# Fitting a nanobody to V-type ATP synthase subunit F

How can a protein reach greasy side chains when they lie among charges? This site on subunit F of a bacterial V-type ATP synthase posed that problem: a loop bearing phenylalanine and leucine ran beside one helix rich in aspartate and another carrying arginines.

Target: MMEIALIGDRHTIYGFRLAGIKKTFLIEDSRQEDIRGILKDLFEDSTALILITEKIAAKIRVLLEEANRFRKGIMPIILQIPDSGGPLISAVDPMRELIKRTVGFEIA

Starting nanobody: QVQLQESGGGLVQAGGSLRLSCAASGRTSSLSEMGWFRQAPGKEREFVAAVYLGWDKTYYADSVKGRFTISRDNAKNTVFLQMNSLKPEDTAVYYCAGSDPYVSPSSPNLYDYWGKGTQVTVSS

Here is the predicted structure of the unmutated complex.
């Protein structure tokens, strides 16, 4: 079974853990060396998908690019998700915003 | 809720060895990480070693690398710290720590659960 990992803030992590995603990483206020090690391990592991909240993805973009050098093949796939503002019901609004960014006005 | 209980501390001569144990109880299936911190009098709590439970990945502070080994017994939710070649500088209260998510091993403020600590004293 392929694993999903989530890197996010505490609120988002808690919500996804309730939904059954156990491979969750809290890296706020972490040293860059520690973050670099975590990312390297994720890229070397059998992780299929890494979800990263937008604010954290922006903060660690350089470290993500560095870790991407260790990628072999197409995995892990990295997907940015909106920062959580609440329970699972509010997840619909972040998903709609992501779709708008992909289709309507922002090009990657 | 997870509870952590350390054991195995004591007095030892420099150059000697001790083995610390940390037993986790409660909702232990929620844990992703366990580790050890220590605090000497008048100093801040410092990272010693940690293990990512799902990956069998271990991490060590530079000051203990090569001398200390962290290990686990998966069946019993117990983590061990084998401390060899002990020095007087290793004298501290050793705390077991645990976290539901994976966290940066060296960041004590990110760990969710803490034991009460066990004293290790290394005499010259």
């Amino acid at each position: 079974m392929m694993e999903i990992a989530l890197i996010g803030d505490r609120h988002t992590i808690y919500g996804f853990r309730l939904a059954g995603i156990k491979k969750t990483f809290l890296i706020e206020d972490s040293r860059q060396e520690d973050i670099r090690g975590i990312l390297k391990d994720l890229f070397e592991d059998s992780t299929a998908l890494i979800l990263i909240t937008e604010k954290i993805a922006a903060k660690i973009r350089v470290l993500l690019e560095e870790a991407n050098r260790f990628r072999k093949g197409i995995m892990p796939i990295i997907l940015q998700i909106p920062d959580s503002g609440g329970p699972l019901i509010s997840a619909v609004d972040p998903m709609r915003e992501l779709i708008k960014r992909t289709v309507g006005f922002e090009i990657a | 809720q997870v509870q952590l209980q350390e054991s195995g501390g004591g007095l030892v001569q420099a150059g000697g060895s001790l083995r610390l144990s940390c037993a986790a109880s409660g909702r232990t299936s929620s844990l992703s990480e366990m580790g050890w911190f220590r605090q000497a009098p008048g100093k801040e709590r410092e990272f010693v070693a940690a293990v990512y439970l799902g990956w069998d990945k271990t991490y060590y502070a530079d000051s203990v690398k090569g001398r200390f080994t962290i290990s686990r017994d998966n069946a019993k939710n117990t983590v061990f710290l084998q401390m060899n070649s002990l020095k007087p500088e290793d004298t501290a209260v050793y705390y077991c720590a645990g976290s539901d998510p994976y966290v940066s091993p060296s960041s004590p403020n990110l760990y969710d659960y803490w034991g009460k600590g066990t004293q290790v004293t290394v005499s010259s």

Every structure and outcome here was computed, and nothing was measured at the bench. Numbering runs sequentially along each chain, following no antibody scheme. Each variant changed the binder and was compared with the incumbent, the best design so far.

## 1. S32E and V103G

S32 in CDR1 grazed target R17 and K22, while V103 in CDR3 rested on target L26. In this variant, predicted recognition was poorer than in the starting design. E32 gained a salt bridge to R17, but G103 hardly reached L26. The lost nonpolar contact may have outweighed the new charge pair.

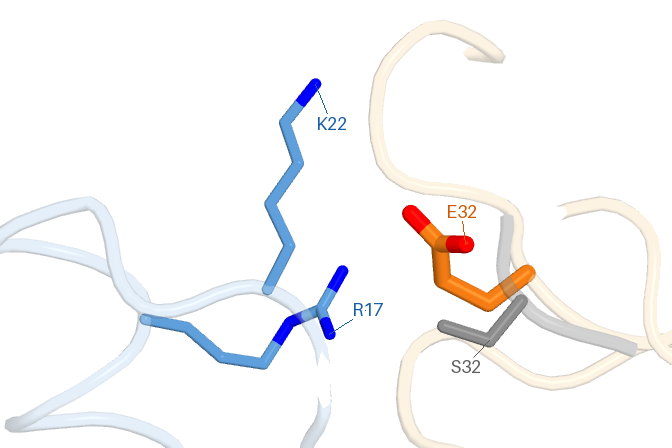
S32E near target R17 and K22, with the old side chain gray, the new one orange and target residues blue. Only one of the repeated predictions is pictured each time, with dashes for its possible hydrogen bonds; some don't hold up in repeat predictions, and the text doesn't count them.

## 2. E33Q and S107A

E33 in CDR1 had no steady partner, and S107 in CDR3 brushed target D29 and S30. The modelled hold tightened, making this the incumbent. Q33 stayed uninvolved and A107 grazed target D34, while binder S104 gained a backbone hydrogen bond to target L26. That pairing, or shedding a negative charge, may have helped.

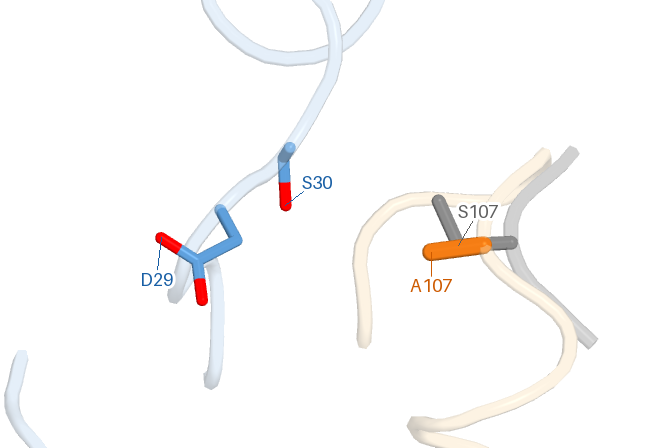
S107A near target D29 and S30.

## 3. G54D and P101L

G54 in CDR2 made no lasting contact; P101 in CDR3 lay against target I13 and Y14. Engineered into the incumbent, these changes tightened predicted binding and were kept. D54 found no partner, but L101 extended the packing to target R17. Leucine plausibly covered that helix better, although two backbone hydrogen bonds to R17 disappeared.

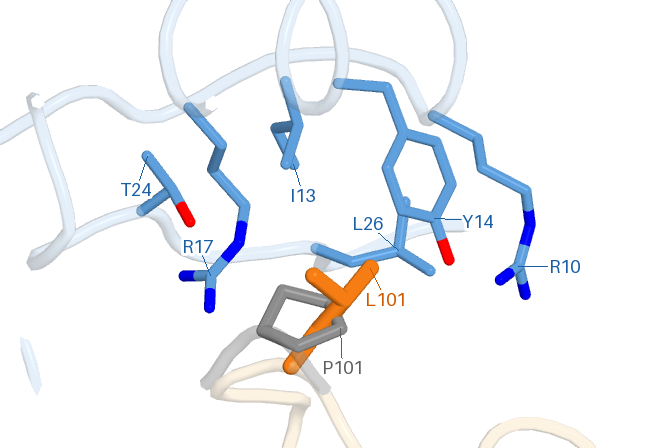
P101L with target I13, Y14 and R17.

## 4. Y59T and S104D

Y59 in CDR2 touched target G37 and hydrogen-bonded to D41. S104 bonded to the target's L26 backbone and S30, and leaned on D34. Predicted recognition was far poorer, and no reliable pose emerged. An aspartate beside D34 could have been repelled, though losing the tyrosine might also have mattered.

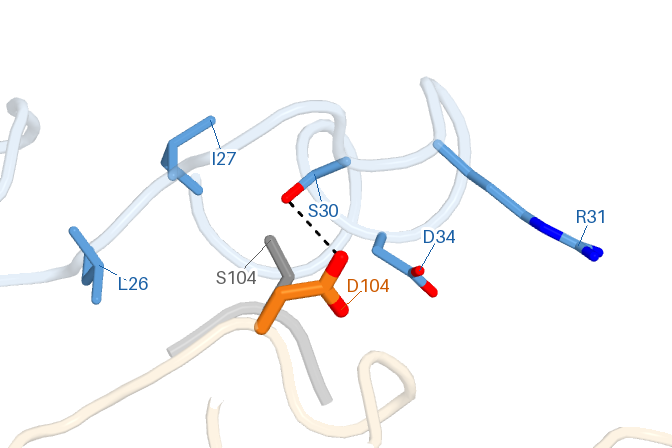
S104D with target L26, S30 and D34.

## 5. D100T and S106N

In CDR3, D100 skimmed target R17, and S106 hydrogen-bonded to target D34 through both backbone and side chain. The computed hold became much looser. T100 still skimmed R17; N106 met target R31 but kept only the backbone bond to D34. Serine's hydroxyl may have been important, as may the lost charge near R17.

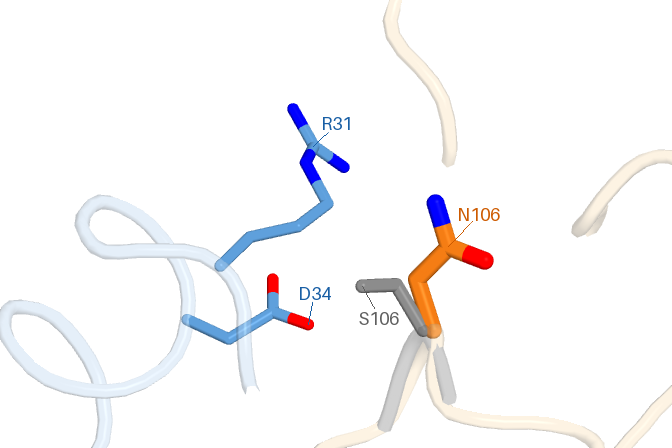
S106N with target R31 and D34.

## 6. Y59N and Y102F

Y59 met target G37 and D41, while Y102 in CDR3 lay on target K23 and F25 and paired backbones with L26. These changes roughly preserved predicted binding, and the incumbent stayed. N59 lost its contacts, whereas F102 kept the tyrosine's. Apparently neither hydroxyl was essential.

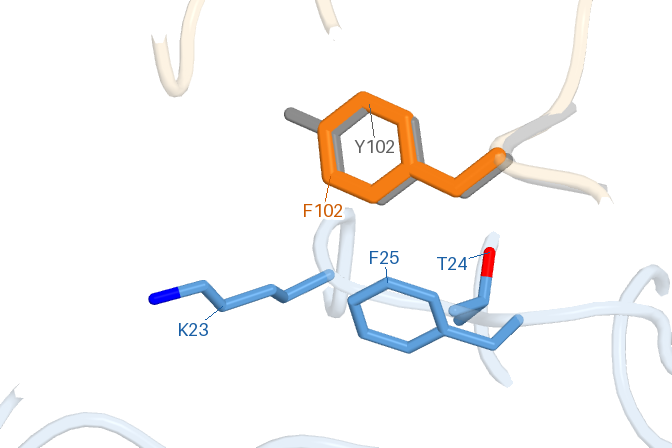
Y102F with target K23, T24 and F25.

## 7. D100E and V103A

D100 lightly touched target R17, and V103 sat on target L26. Modelled recognition fell below the incumbent's. E100 merely brushed target Y14 and R17, and A103 scarcely met L26. As with glycine earlier, a smaller residue at 103 probably left that leucine poorly covered.

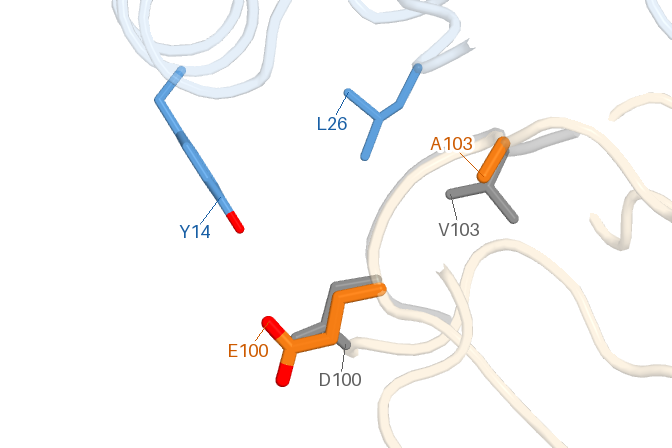
V103A and D100E with target Y14 and L26.

## 8. V103F and S104D

V103 covered target L26, and S104 contacted its backbone along with target S30 and D34. The predicted hold was far looser, with no trustworthy pose. Phenylalanine might have crowded the loop, but the aspartate again offered an electrostatic explanation.

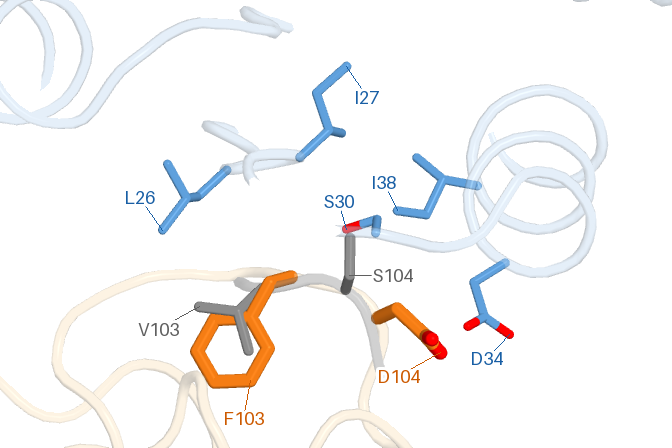
S104D and V103F with target L26, D34 and I38.

## 9. S104D and D112T

S104 sat among target L26, S30 and D34; D112 in CDR3 had no stable partner. These changes greatly loosened computed binding, again leaving no dependable pose. S104D was never tested alone, but this recurring result suggested that a carboxylate clashed with the target's acidic E28, D29 and D34.

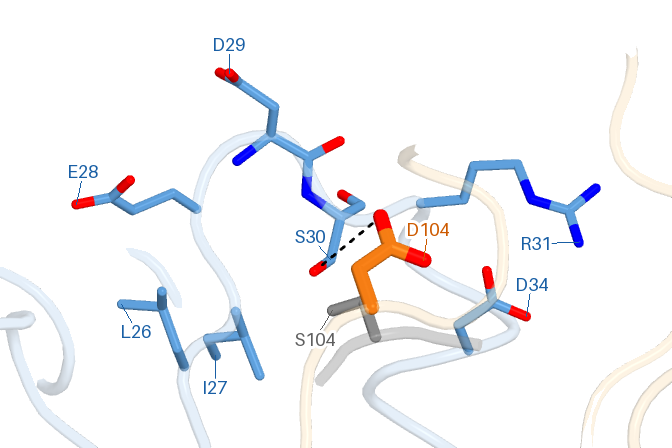
S104D with target E28, D29 and D34.

## 10. W55E and S106A

W55 in CDR2 spanned target K23, F25, D41 and L42 and hydrogen-bonded to D45. S106 gripped target D34. Predicted recognition was much poorer, and the complex could not be modelled with confidence. Trading a broad ring for an acid near two aspartates, or removing the serine hydroxyl, could each have been responsible.

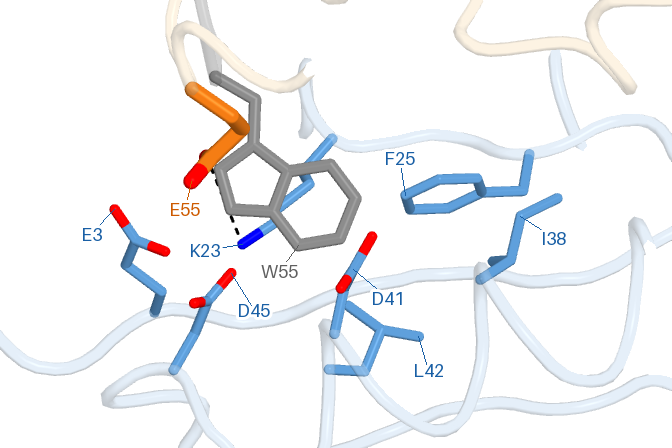
W55E with target F25, D41, L42 and D45.

## 11. Y102P and P105Y

Y102 rested on target K23 and F25, and P105 in CDR3 on target D34. The modelled hold loosened. P102 kept the backbone bond to target L26 but shifted to R17 and T24, while Y105 added target I38. Binder W55 lost target D41 and L42, suggesting that the new contacts came at the expense of the old fit.

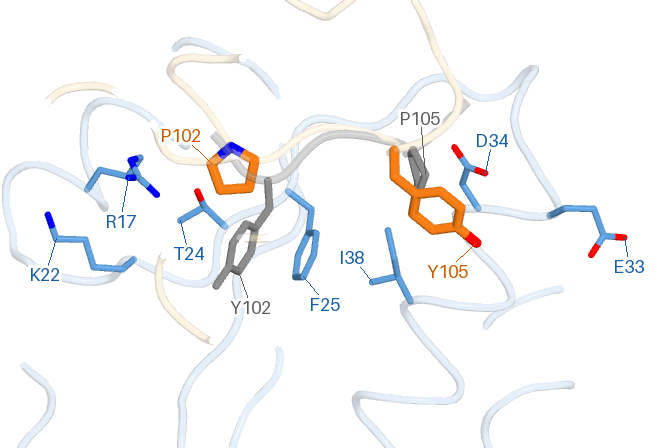
Y102P and P105Y with target T24, F25, D34 and I38.

## 12. Y102W and S106P

Y102 engaged the target's K23, F25 and L26, and S106 bonded to its D34. These changes sharply weakened predicted binding, and no convincing pose remained. Proline has neither a hydroxyl nor a backbone NH to offer D34, although tryptophan's bulk could also have interfered.

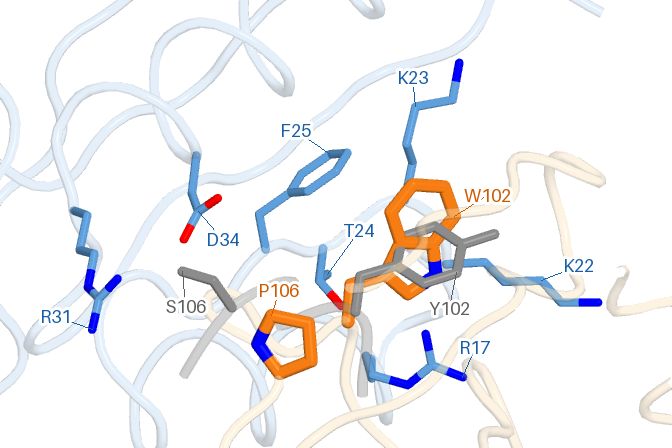
Y102W and S106P with target K23, F25 and D34.

## 13. L101F and A107G

L101 lay across target I13, Y14 and R17, and A107 just reached target D34. Computed recognition was far poorer. F101 added target R10 and L26, and G107 still grazed D34, but binder S104 lost its hydrogen bonds to target L26 and S30. A bulkier ring or a more flexible backbone may have unsettled CDR3.

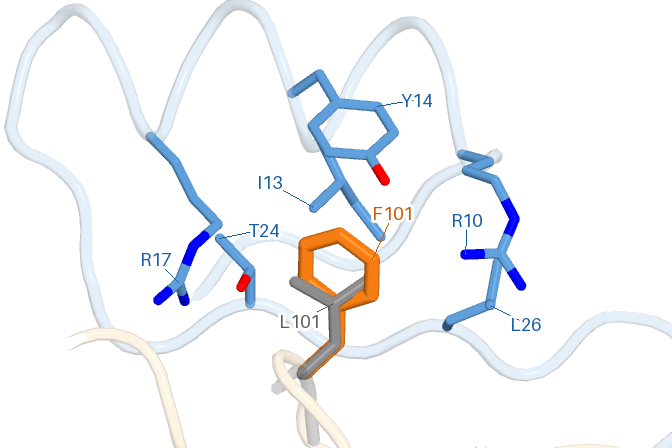
L101F with target R10, I13, Y14, R17 and L26.

## 14. K57Y and S104Q

K57 in CDR2 touched target D41 and formed a salt bridge with D45; S104 met target L26, S30 and D34. The predicted hold slackened. Y57 hydrogen-bonded to target K23 and D45, and Q104 to E28, D29 and D34. Those bonds perhaps failed to repay the lost salt bridge and binder W55's departure from target D41 and L42.

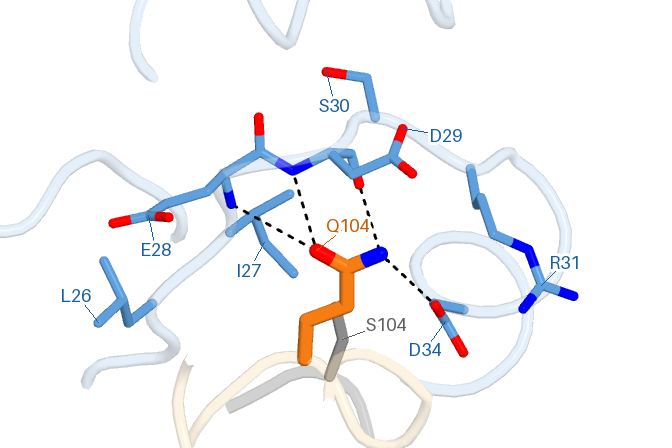
S104Q with target E28, D29 and D34.

## 15. Y52F and S104P

Y52 in CDR2 nestled against target F25 and I38, and S104 hydrogen-bonded to target L26 and S30. These changes loosened modelled binding. F52 kept both partners, whereas P104 pressed on target S30 and D34 without either hydrogen bond. Proline's inability to donate one was the likelier cause.

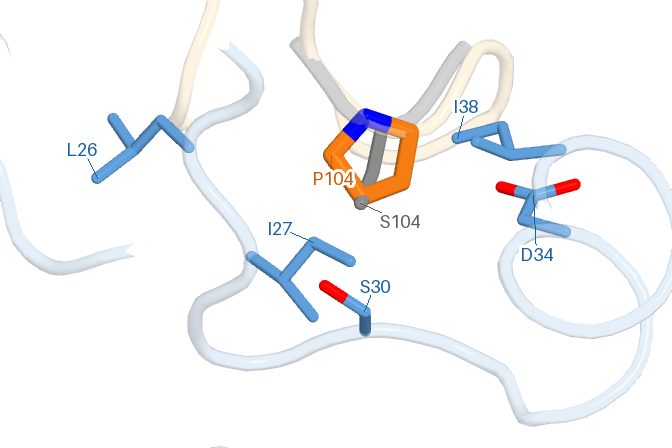
S104P with target L26, S30 and D34.

## 16. W55K and Y102M

W55 covered target K23, F25, D41 and L42, and Y102 shared the first two. Predicted recognition was poorer than the incumbent's. M102 retained the tyrosine's contacts. K55 made a salt bridge with target E3, but gave up the ring's packing and approached the like charge of K23, which probably explained the decline.

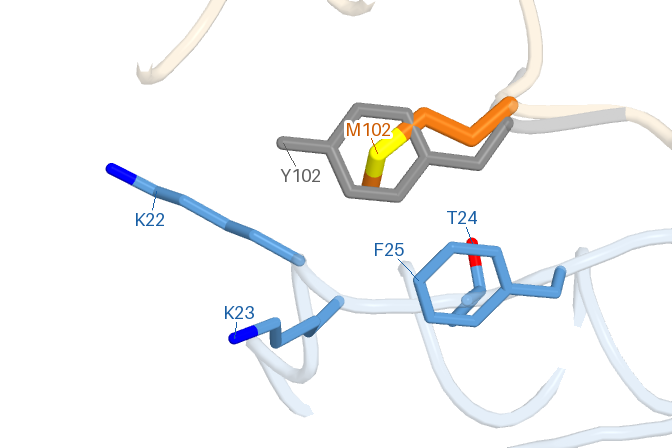
Y102M with target K23, T24 and F25.

## 17. L31I and Y52F

L31 in CDR1 had no persistent contact, and Y52 touched target F25 and I38. The computed hold tightened, and both changes were kept. I31 remained unengaged and F52 retained both partners, a nonpolar pair that plausibly suited phenylalanine. Binder L101 reached target L26, and binder S104 exchanged its bond to target S30 for one to the E28 backbone. The contacts did not reveal which change deserved credit.

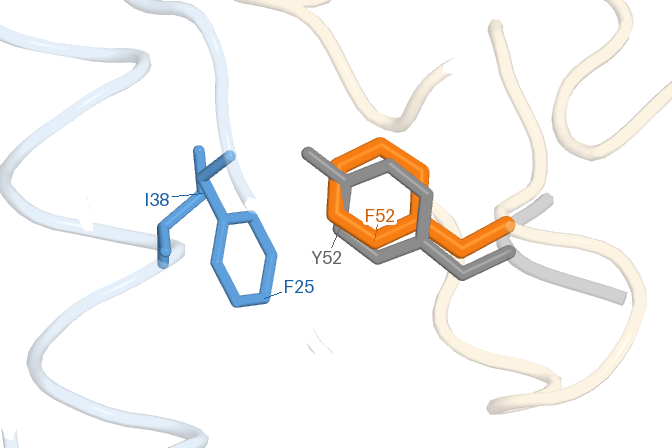
Y52F with target F25 and I38.

## What the predictions favored

That last variant was the best overall, carrying L31I, E33Q, Y52F, G54D, P101L and S107A. Its modelled interface was confident, and its predicted binding far exceeded the start's.

Final nanobody: QVQLQESGGGLVQAGGSLRLSCAASGRTSSISQMGWFRQAPGKEREFVAAVFLDWDKTYYADSVKGRFTISRDNAKNTVFLQMNSLKPEDTAVYYCAGSDLYVSPSAPNLYDYWGKGTQVTVSS

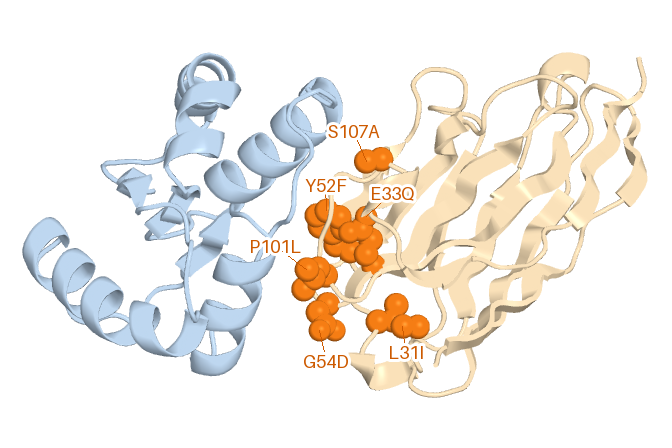
The final complex, with the target pale blue, the binder pale orange and side chains that differ from the start as orange spheres.

Because changes came in pairs, each lesson remained an inference. The predictions favored nonpolar cover for the target's F25 and L26 and the helices beside them. On the binder, that meant phenylalanine at 52, tryptophan at 55, leucine at 101, tyrosine or phenylalanine at 102, and valine at 103.

They also favored backbone hydrogen bonds from binder 102 and 104 to target L26, small serines at 104 and 106 beside target D34, and lysine at 57 facing target D45. Binder Y59 appeared more negotiable.

The things to avoid were aspartate or proline at 104, a charge in place of W55, a smaller residue at 103, and loss of the hydroxyl at 106. Extra contacts from larger side chains were no guarantee of tighter predicted binding, particularly when the packing of W55 or the backbone pairing with target L26 gave way.